Mutations in a minibinder against a Haloferacaceae acetyltransferase

The target was an acetyltransferase (GNAT) domain-containing protein from Haloferacaceae.

Target sequence: MGTSHDADVRPATGGDLVAVMRLLDAAVLEADAAVVSDRIDEGAVLVADGDGRVVGALVLDADADTAHVDAVAVQTERRGRGIGSALVEAAAASVDGDLTAEFDERVRPFYESLGFDVSAADENSENSDRTRLRGRLRGSR

Starting binder sequence: QTLFELLKSWNDEISFDEFYEKVEKFAKKEHPNIKFDESMRRLFRDVLDEIRKKRARGEDVDDLIYLVIKWFYRSNGIKYKR

Co-folded model of the target and the binder:
């Protein structure tokens, strides 16, 4: 049985940098290209490849014992097809420990459906217009 | 000449290394403190390769050139207006 989505998830390579940056830019995520390039070299970026095109990306910050999802972006016309879930599931499978993320209330159901334990997050004062949430997915070890 | 015009002049008649040296010299003249590290070199290599591919497909490259300048300036704390 193959995947239930229309794209295959794989680690990003150097040839994916431009496509990843375009996805992040379209999602209004002001990512630093130098940081993303370093993450690709470290094996900390996953892409969803649909028909030879990069249609989704996930960027990890894996400096510590716990990997953090810095960004998830899926091409707008491809949303709702399980690509975001496949990216997060692959990220969880790629790390030895827990996986964390921060997000607003609007995406809470997405992370809860994947098994994240969700709590209130973030005492940074500048972005208090909405509730920020923190999710943690326990690693299987 | 602008950075946009320099990048648009890219073609296969010169090596990436030679062209990137021109980009570095131009950018440092405009912004003497601008940082050129290996991540930026990789970004420009990837973009110039994508420009080659787009041109081979008959596609316009102007938006990609604007994007790479935007990303490059962002890495240096410079806001680029199109």

Every structure and binding effect described here was predicted by computation, not measured.

1. Modelling placed the variant with histidine in place of the binder's Arg74 below its parent, the starting design. From helix 4, the arginine had formed a salt bridge with the target's Asp25, packed against Glu30 and hydrogen-bonded to the Ala31 backbone. The variant had no reliable pose, perhaps because a shorter, mostly neutral histidine could not span this acidic patch.

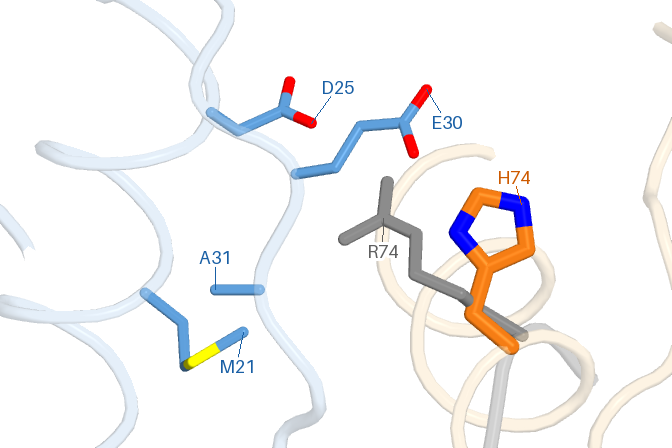
Histidine (orange) in place of Arg74 (gray), with target Met21, Asp25, Glu30 and Ala31 (blue). The close-ups each come from a single predicted structure, whose polar contacts are dashed; the text goes by what most predictions agree on, which may be fewer bonds.

2. With alanine in place of Asp46 in helix 3, predicted binding went up. The aspartate had only grazed the target's Gly14, Leu17 and Val18, whereas alanine packed against Leu17. Removing a charge from this nonpolar surface probably outweighed the loss of a salt bridge between binder Arg42 and target Asp41. This variant became the parent.

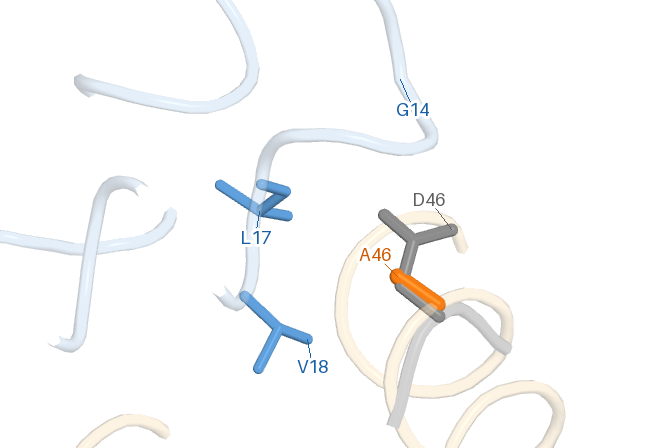
Alanine in place of Asp46, with target Gly14, Leu17 and Val18.

3. Alanine in place of Leu67 in helix 4 greatly worsened predicted binding. The leucine had rested against the target's Arg22, and without it the binder could not be placed with confidence. A methyl group was presumably too short to reach that residue.

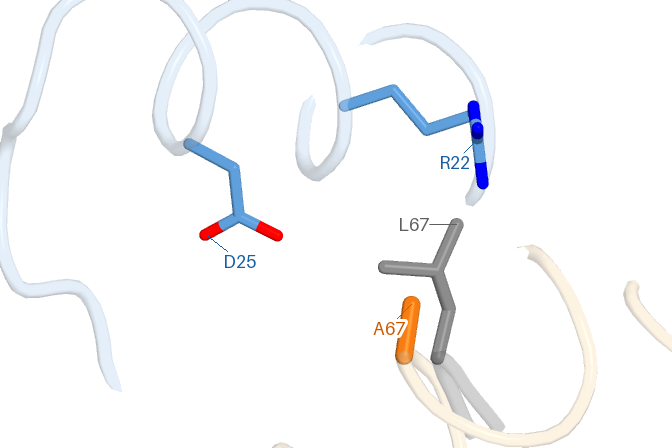
Alanine in place of Leu67, with target Arg22 and Asp25.

4. Glutamine in place of Leu67, together with lysine in place of Trp71, severely impaired modelled binding. In the parent, the leucine met the target's Arg22, while the tryptophan, also in helix 4, covered Val18, Met21, Arg22 and Asp25 and hydrogen-bonded to Asp25. No dependable pose remained. Losing the broad indole ring was a plausible cause, but the two mutations were not separated.

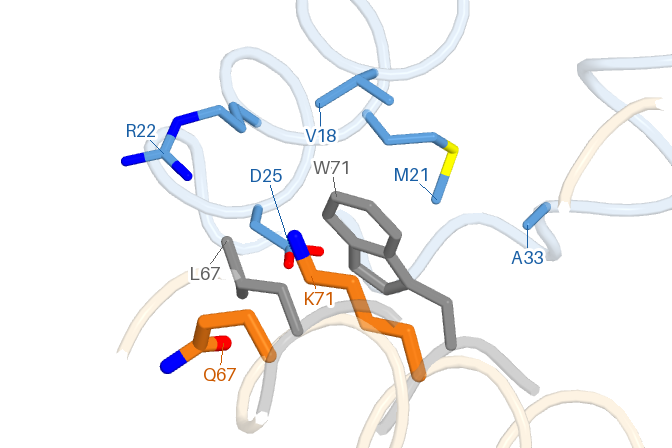
Lysine in place of Trp71 and glutamine in place of Leu67, laid onto the parent's pose, with target Val18, Met21, Arg22, Asp25 and Ala33.

5. All told, the variant with glutamate in place of Lys54 and glutamine in place of Leu67 was predicted to bind more strongly. Lys54, in helix 3, had made no lasting contact, but glutamate formed a salt bridge with the target's Arg22. Glutamine exchanged leucine's packing on that arginine for a hydrogen bond. Both suited a positively charged partner, so neither could be credited alone, and both were carried forward. Glutamine's acceptance here implicated Lys71 in the preceding variant.

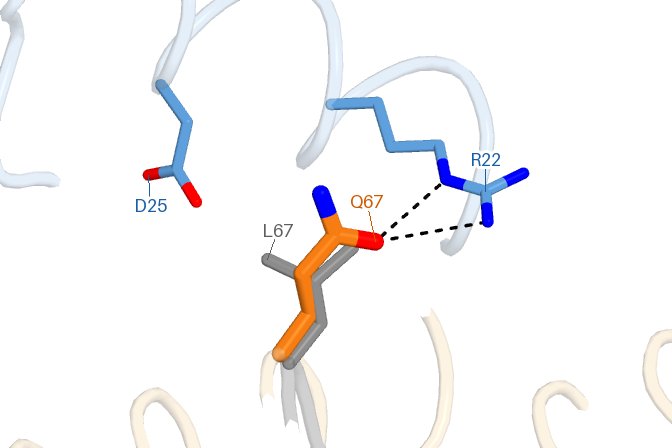
Glutamine in place of Leu67, with target Arg22 and Asp25.

6. The calculations put asparagine in place of Asp60 roughly level with the parent, which was retained. Neither side chain at this loop position made steady contact with the target, which probably explained why the charge mattered little.

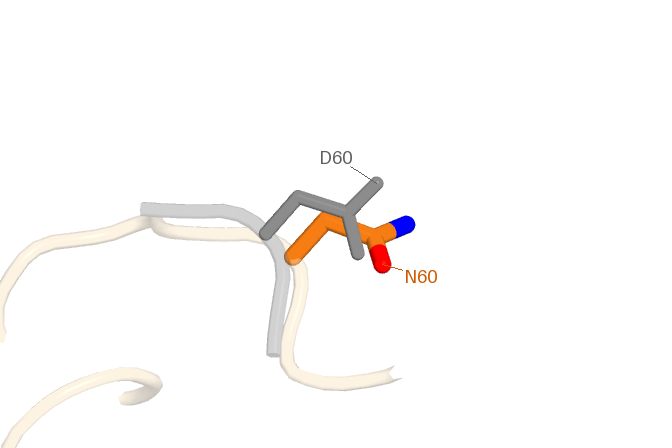
Asparagine in place of Asp60, with no target residue close enough to be drawn.

7. With tyrosine in place of Ser39 in helix 3, predicted binding fell sharply. Tyrosine kept serine's packing against the target's Ala34 but not its hydrogen bond to Asp38. Binder Met40 and Ala46 lost their packing, and Arg42 traded a hydrogen bond with target Ser37 for a salt bridge with Asp41. Binder Glu59 paired with target Arg53, though this came with binder Arg57 close to the same positive charge. The bulky ring seemed to have disturbed the seating of the helix.

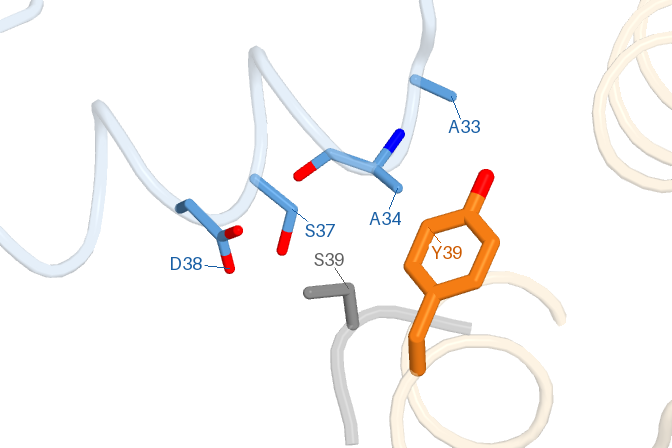
Tyrosine in place of Ser39, with target Ala33, Ala34, Ser37 and Asp38.

8. Arginine in place of Lys70 in helix 4 left predicted binding about where it was, and the parent stood. The lysine's salt bridge with the target's Asp25 disappeared, and arginine found no stable partner. That bridge therefore appeared dispensable, possibly because binder Trp71 and Arg74 also engaged Asp25.

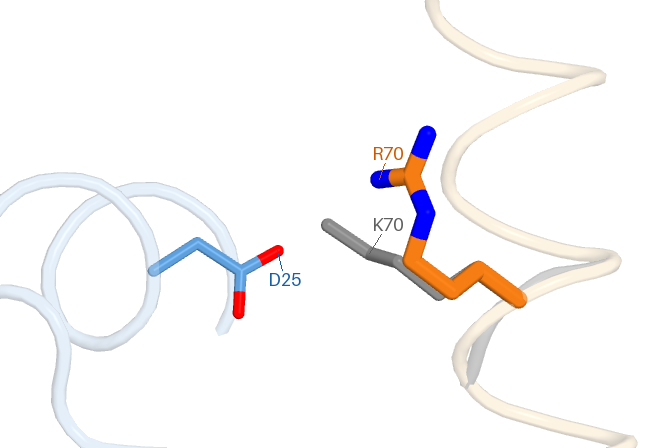
Arginine in place of Lys70, with target Asp25.

9. Aspartate in place of Glu50 in helix 3 impaired modelled binding. Both residues packed against the target's Val18, but binder Ala46 lost its contact with Leu17. The shorter side chain may have held its charge nearer the nonpolar surface, and aspartate also favors helices less than glutamate does.

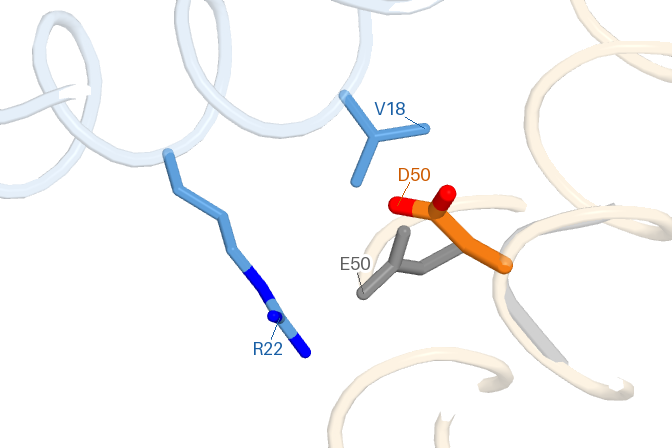
Aspartate in place of Glu50, with target Val18 and Arg22.

10. Overall, the variant with glutamine in place of Leu43 was expected to bind far more weakly. This helix 3 leucine had packed against the target's Leu17 and Ala33, and its replacement left no trustworthy pose. An amide of similar size probably had little to hydrogen-bond with between these hydrophobic side chains.

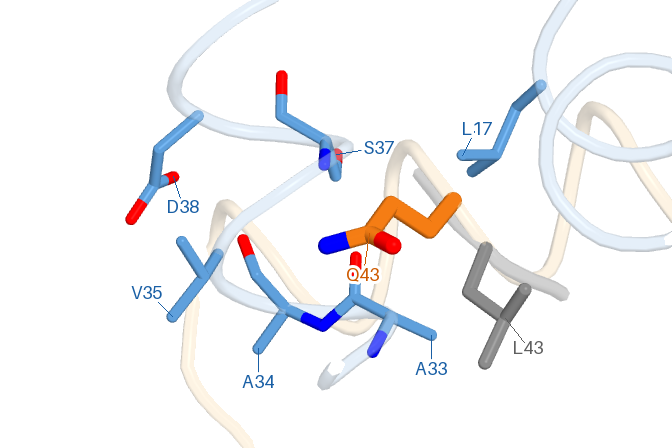
Glutamine in place of Leu43, laid onto the parent's pose, with target Leu17, Ala33, Ala34, Val35, Ser37 and Asp38.

11. Modelling placed arginine in place of Glu54, combined with valine in place of Leu64, far below the parent. The salt bridge from position 54 to the target's Arg22 gave way to two neighboring positive charges. In helix 4, valine scarcely reached Arg22, against which leucine had packed. Binder Asp63 and Arg42 gained salt bridges with target Arg22 and Asp41, respectively, and Gln67 gained packing on Arg22, but these did not compensate. Either mutation, or both, could have been responsible.

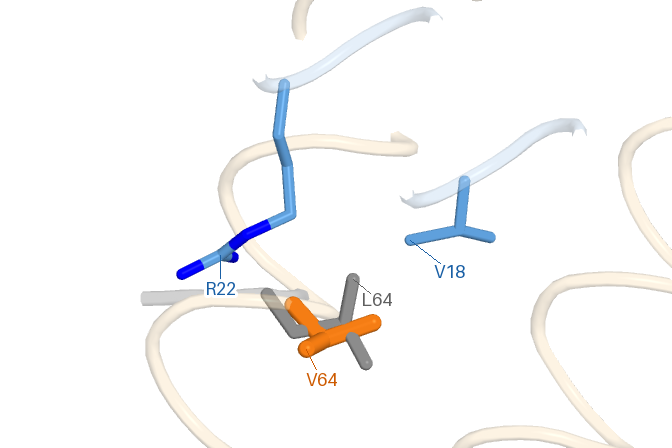
Valine in place of Leu64, with target Val18 and Arg22.

12. With aspartate in place of Ser39 and isoleucine in place of Lys70, predicted binding went down. Aspartate still packed against the target's Ala34, but set a negative charge beside Asp38, where serine had made a hydrogen bond. Isoleucine gave up the salt bridge to Asp25. Since the Arg70 variant had lost that bridge at little cost, repulsion at position 39 was the likelier cause, though it was not tested alone.

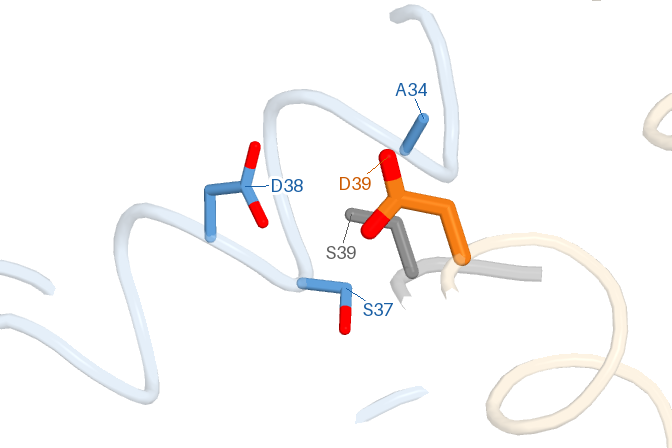
Aspartate in place of Ser39, with target Ala34, Ser37 and Asp38.

13. Glutamate in place of Trp71 worsened predicted binding greatly. The mutation removed the ring that had covered the target's Val18, Met21, Arg22 and Asp25, along with its hydrogen bond to Asp25, and no convincing pose emerged. As the lysine-containing variant had fared similarly, the missing aromatic surface probably mattered more than the sign of the charge.

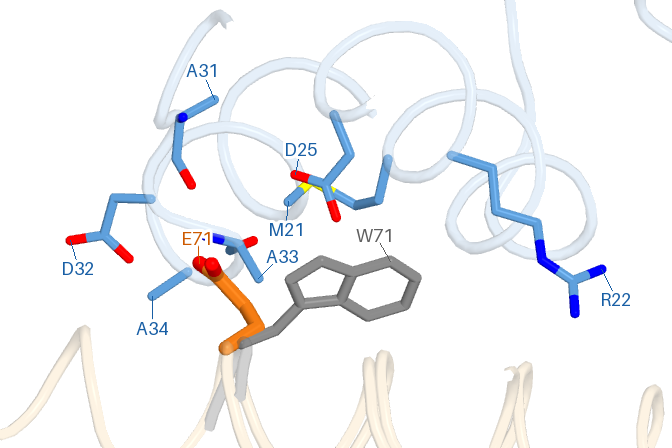
Glutamate in place of Trp71, laid onto the parent's pose, with target Met21, Arg22, Asp25, Ala31, Asp32, Ala33 and Ala34.

14. Proline in place of Leu64 markedly impaired modelled binding. Like valine, it made only glancing contact with the target's Arg22, and a new salt bridge from binder Glu50 to that arginine did not make up the difference. Leucine's reach seemed important, although proline may also have distorted helix 4.

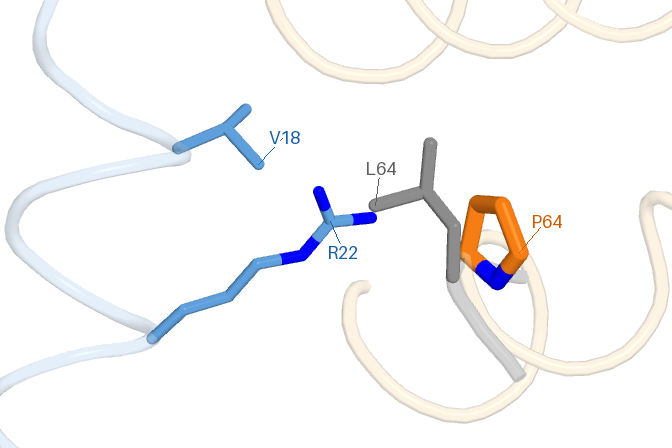
Proline in place of Leu64, with target Val18 and Arg22.

15. On balance, the variant with tyrosine in place of Gln67 was predicted to bind much more weakly. Where glutamine had hydrogen-bonded to the target's Arg22, tyrosine packed against Met21, Arg22 and Asp25 and hydrogen-bonded to the Met21 backbone. However, the binder shifted, losing the contacts of its Ser39, Met40 and Glu54 with target Asp38, Ala34 and Arg22, respectively. The ring apparently won local contacts at the expense of the wider fit.

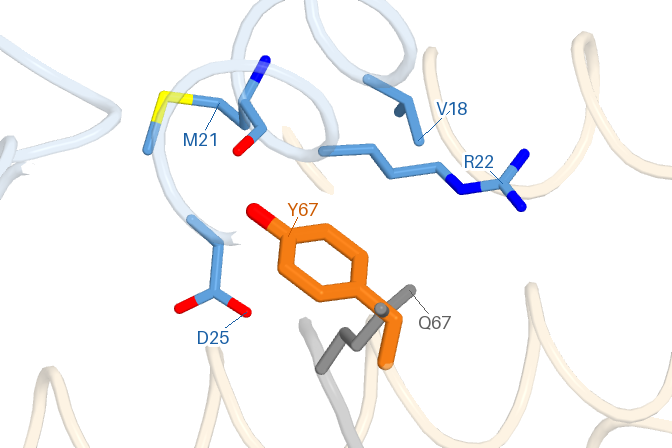
Tyrosine in place of Gln67, with target Val18, Met21, Arg22 and Asp25.

16. The calculations put alanine in place of Val47 in helix 3 above the parent, and the mutation was kept. Both residues merely brushed the target's Val18, so local contacts did not explain the gain. Binder Ser75 acquired a hydrogen bond to the target's Ala34 backbone, perhaps because the smaller side chain let the helices settle differently.

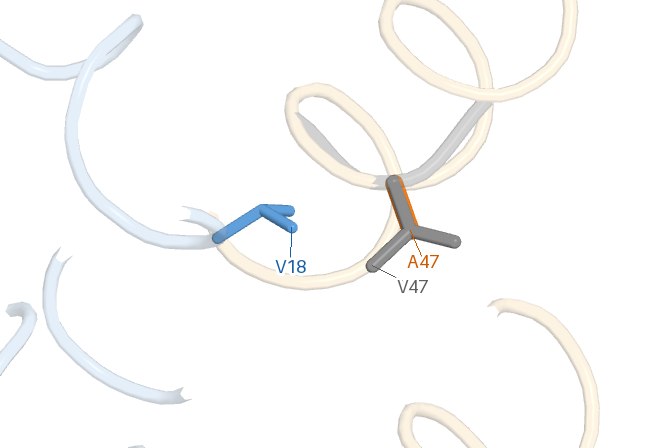
Alanine in place of Val47, with target Val18.

This last variant was the best overall, with a confidently modelled interface and far better predicted binding than the starting design. It carried alanine in place of both Asp46 and Val47, glutamate in place of Lys54 and glutamine in place of Leu67.

Final binder sequence: QTLFELLKSWNDEISFDEFYEKVEKFAKKEHPNIKFDESMRRLFRAALDEIRKERARGEDVDDLIYQVIKWFYRSNGIKYKR

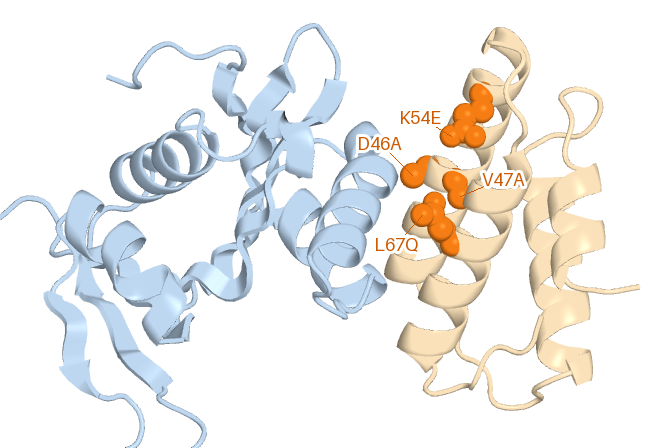
The final complex, with the target in pale blue, the binder in pale orange and the side chains that differ from the start as orange spheres.

The predictions favored a binder whose helices 3 and 4 covered the target's nonpolar patch and complemented the charges around it. The patch called for hydrophobic Leu43 against target Leu17 and Ala33, and aromatic Trp71 over Val18 and Met21, with small alanines at binder positions 46 and 47 and glutamate rather than aspartate at 50. Target Arg22 was best served by leucine at 64, an acid at 54 and a medium-sized residue at 67, where glutamine was favored together with that acid. Around target Asp25 and Glu30, the long, positive Arg74 mattered more than Lys70, while position 39, beside Asp38, suited a small, uncharged serine. The models argued against polar replacements at 43 and 71, bulky rings at 39 and 67, short side chains at 64, 67 and 74 and, less certainly, like charges facing target Arg22 or Asp38.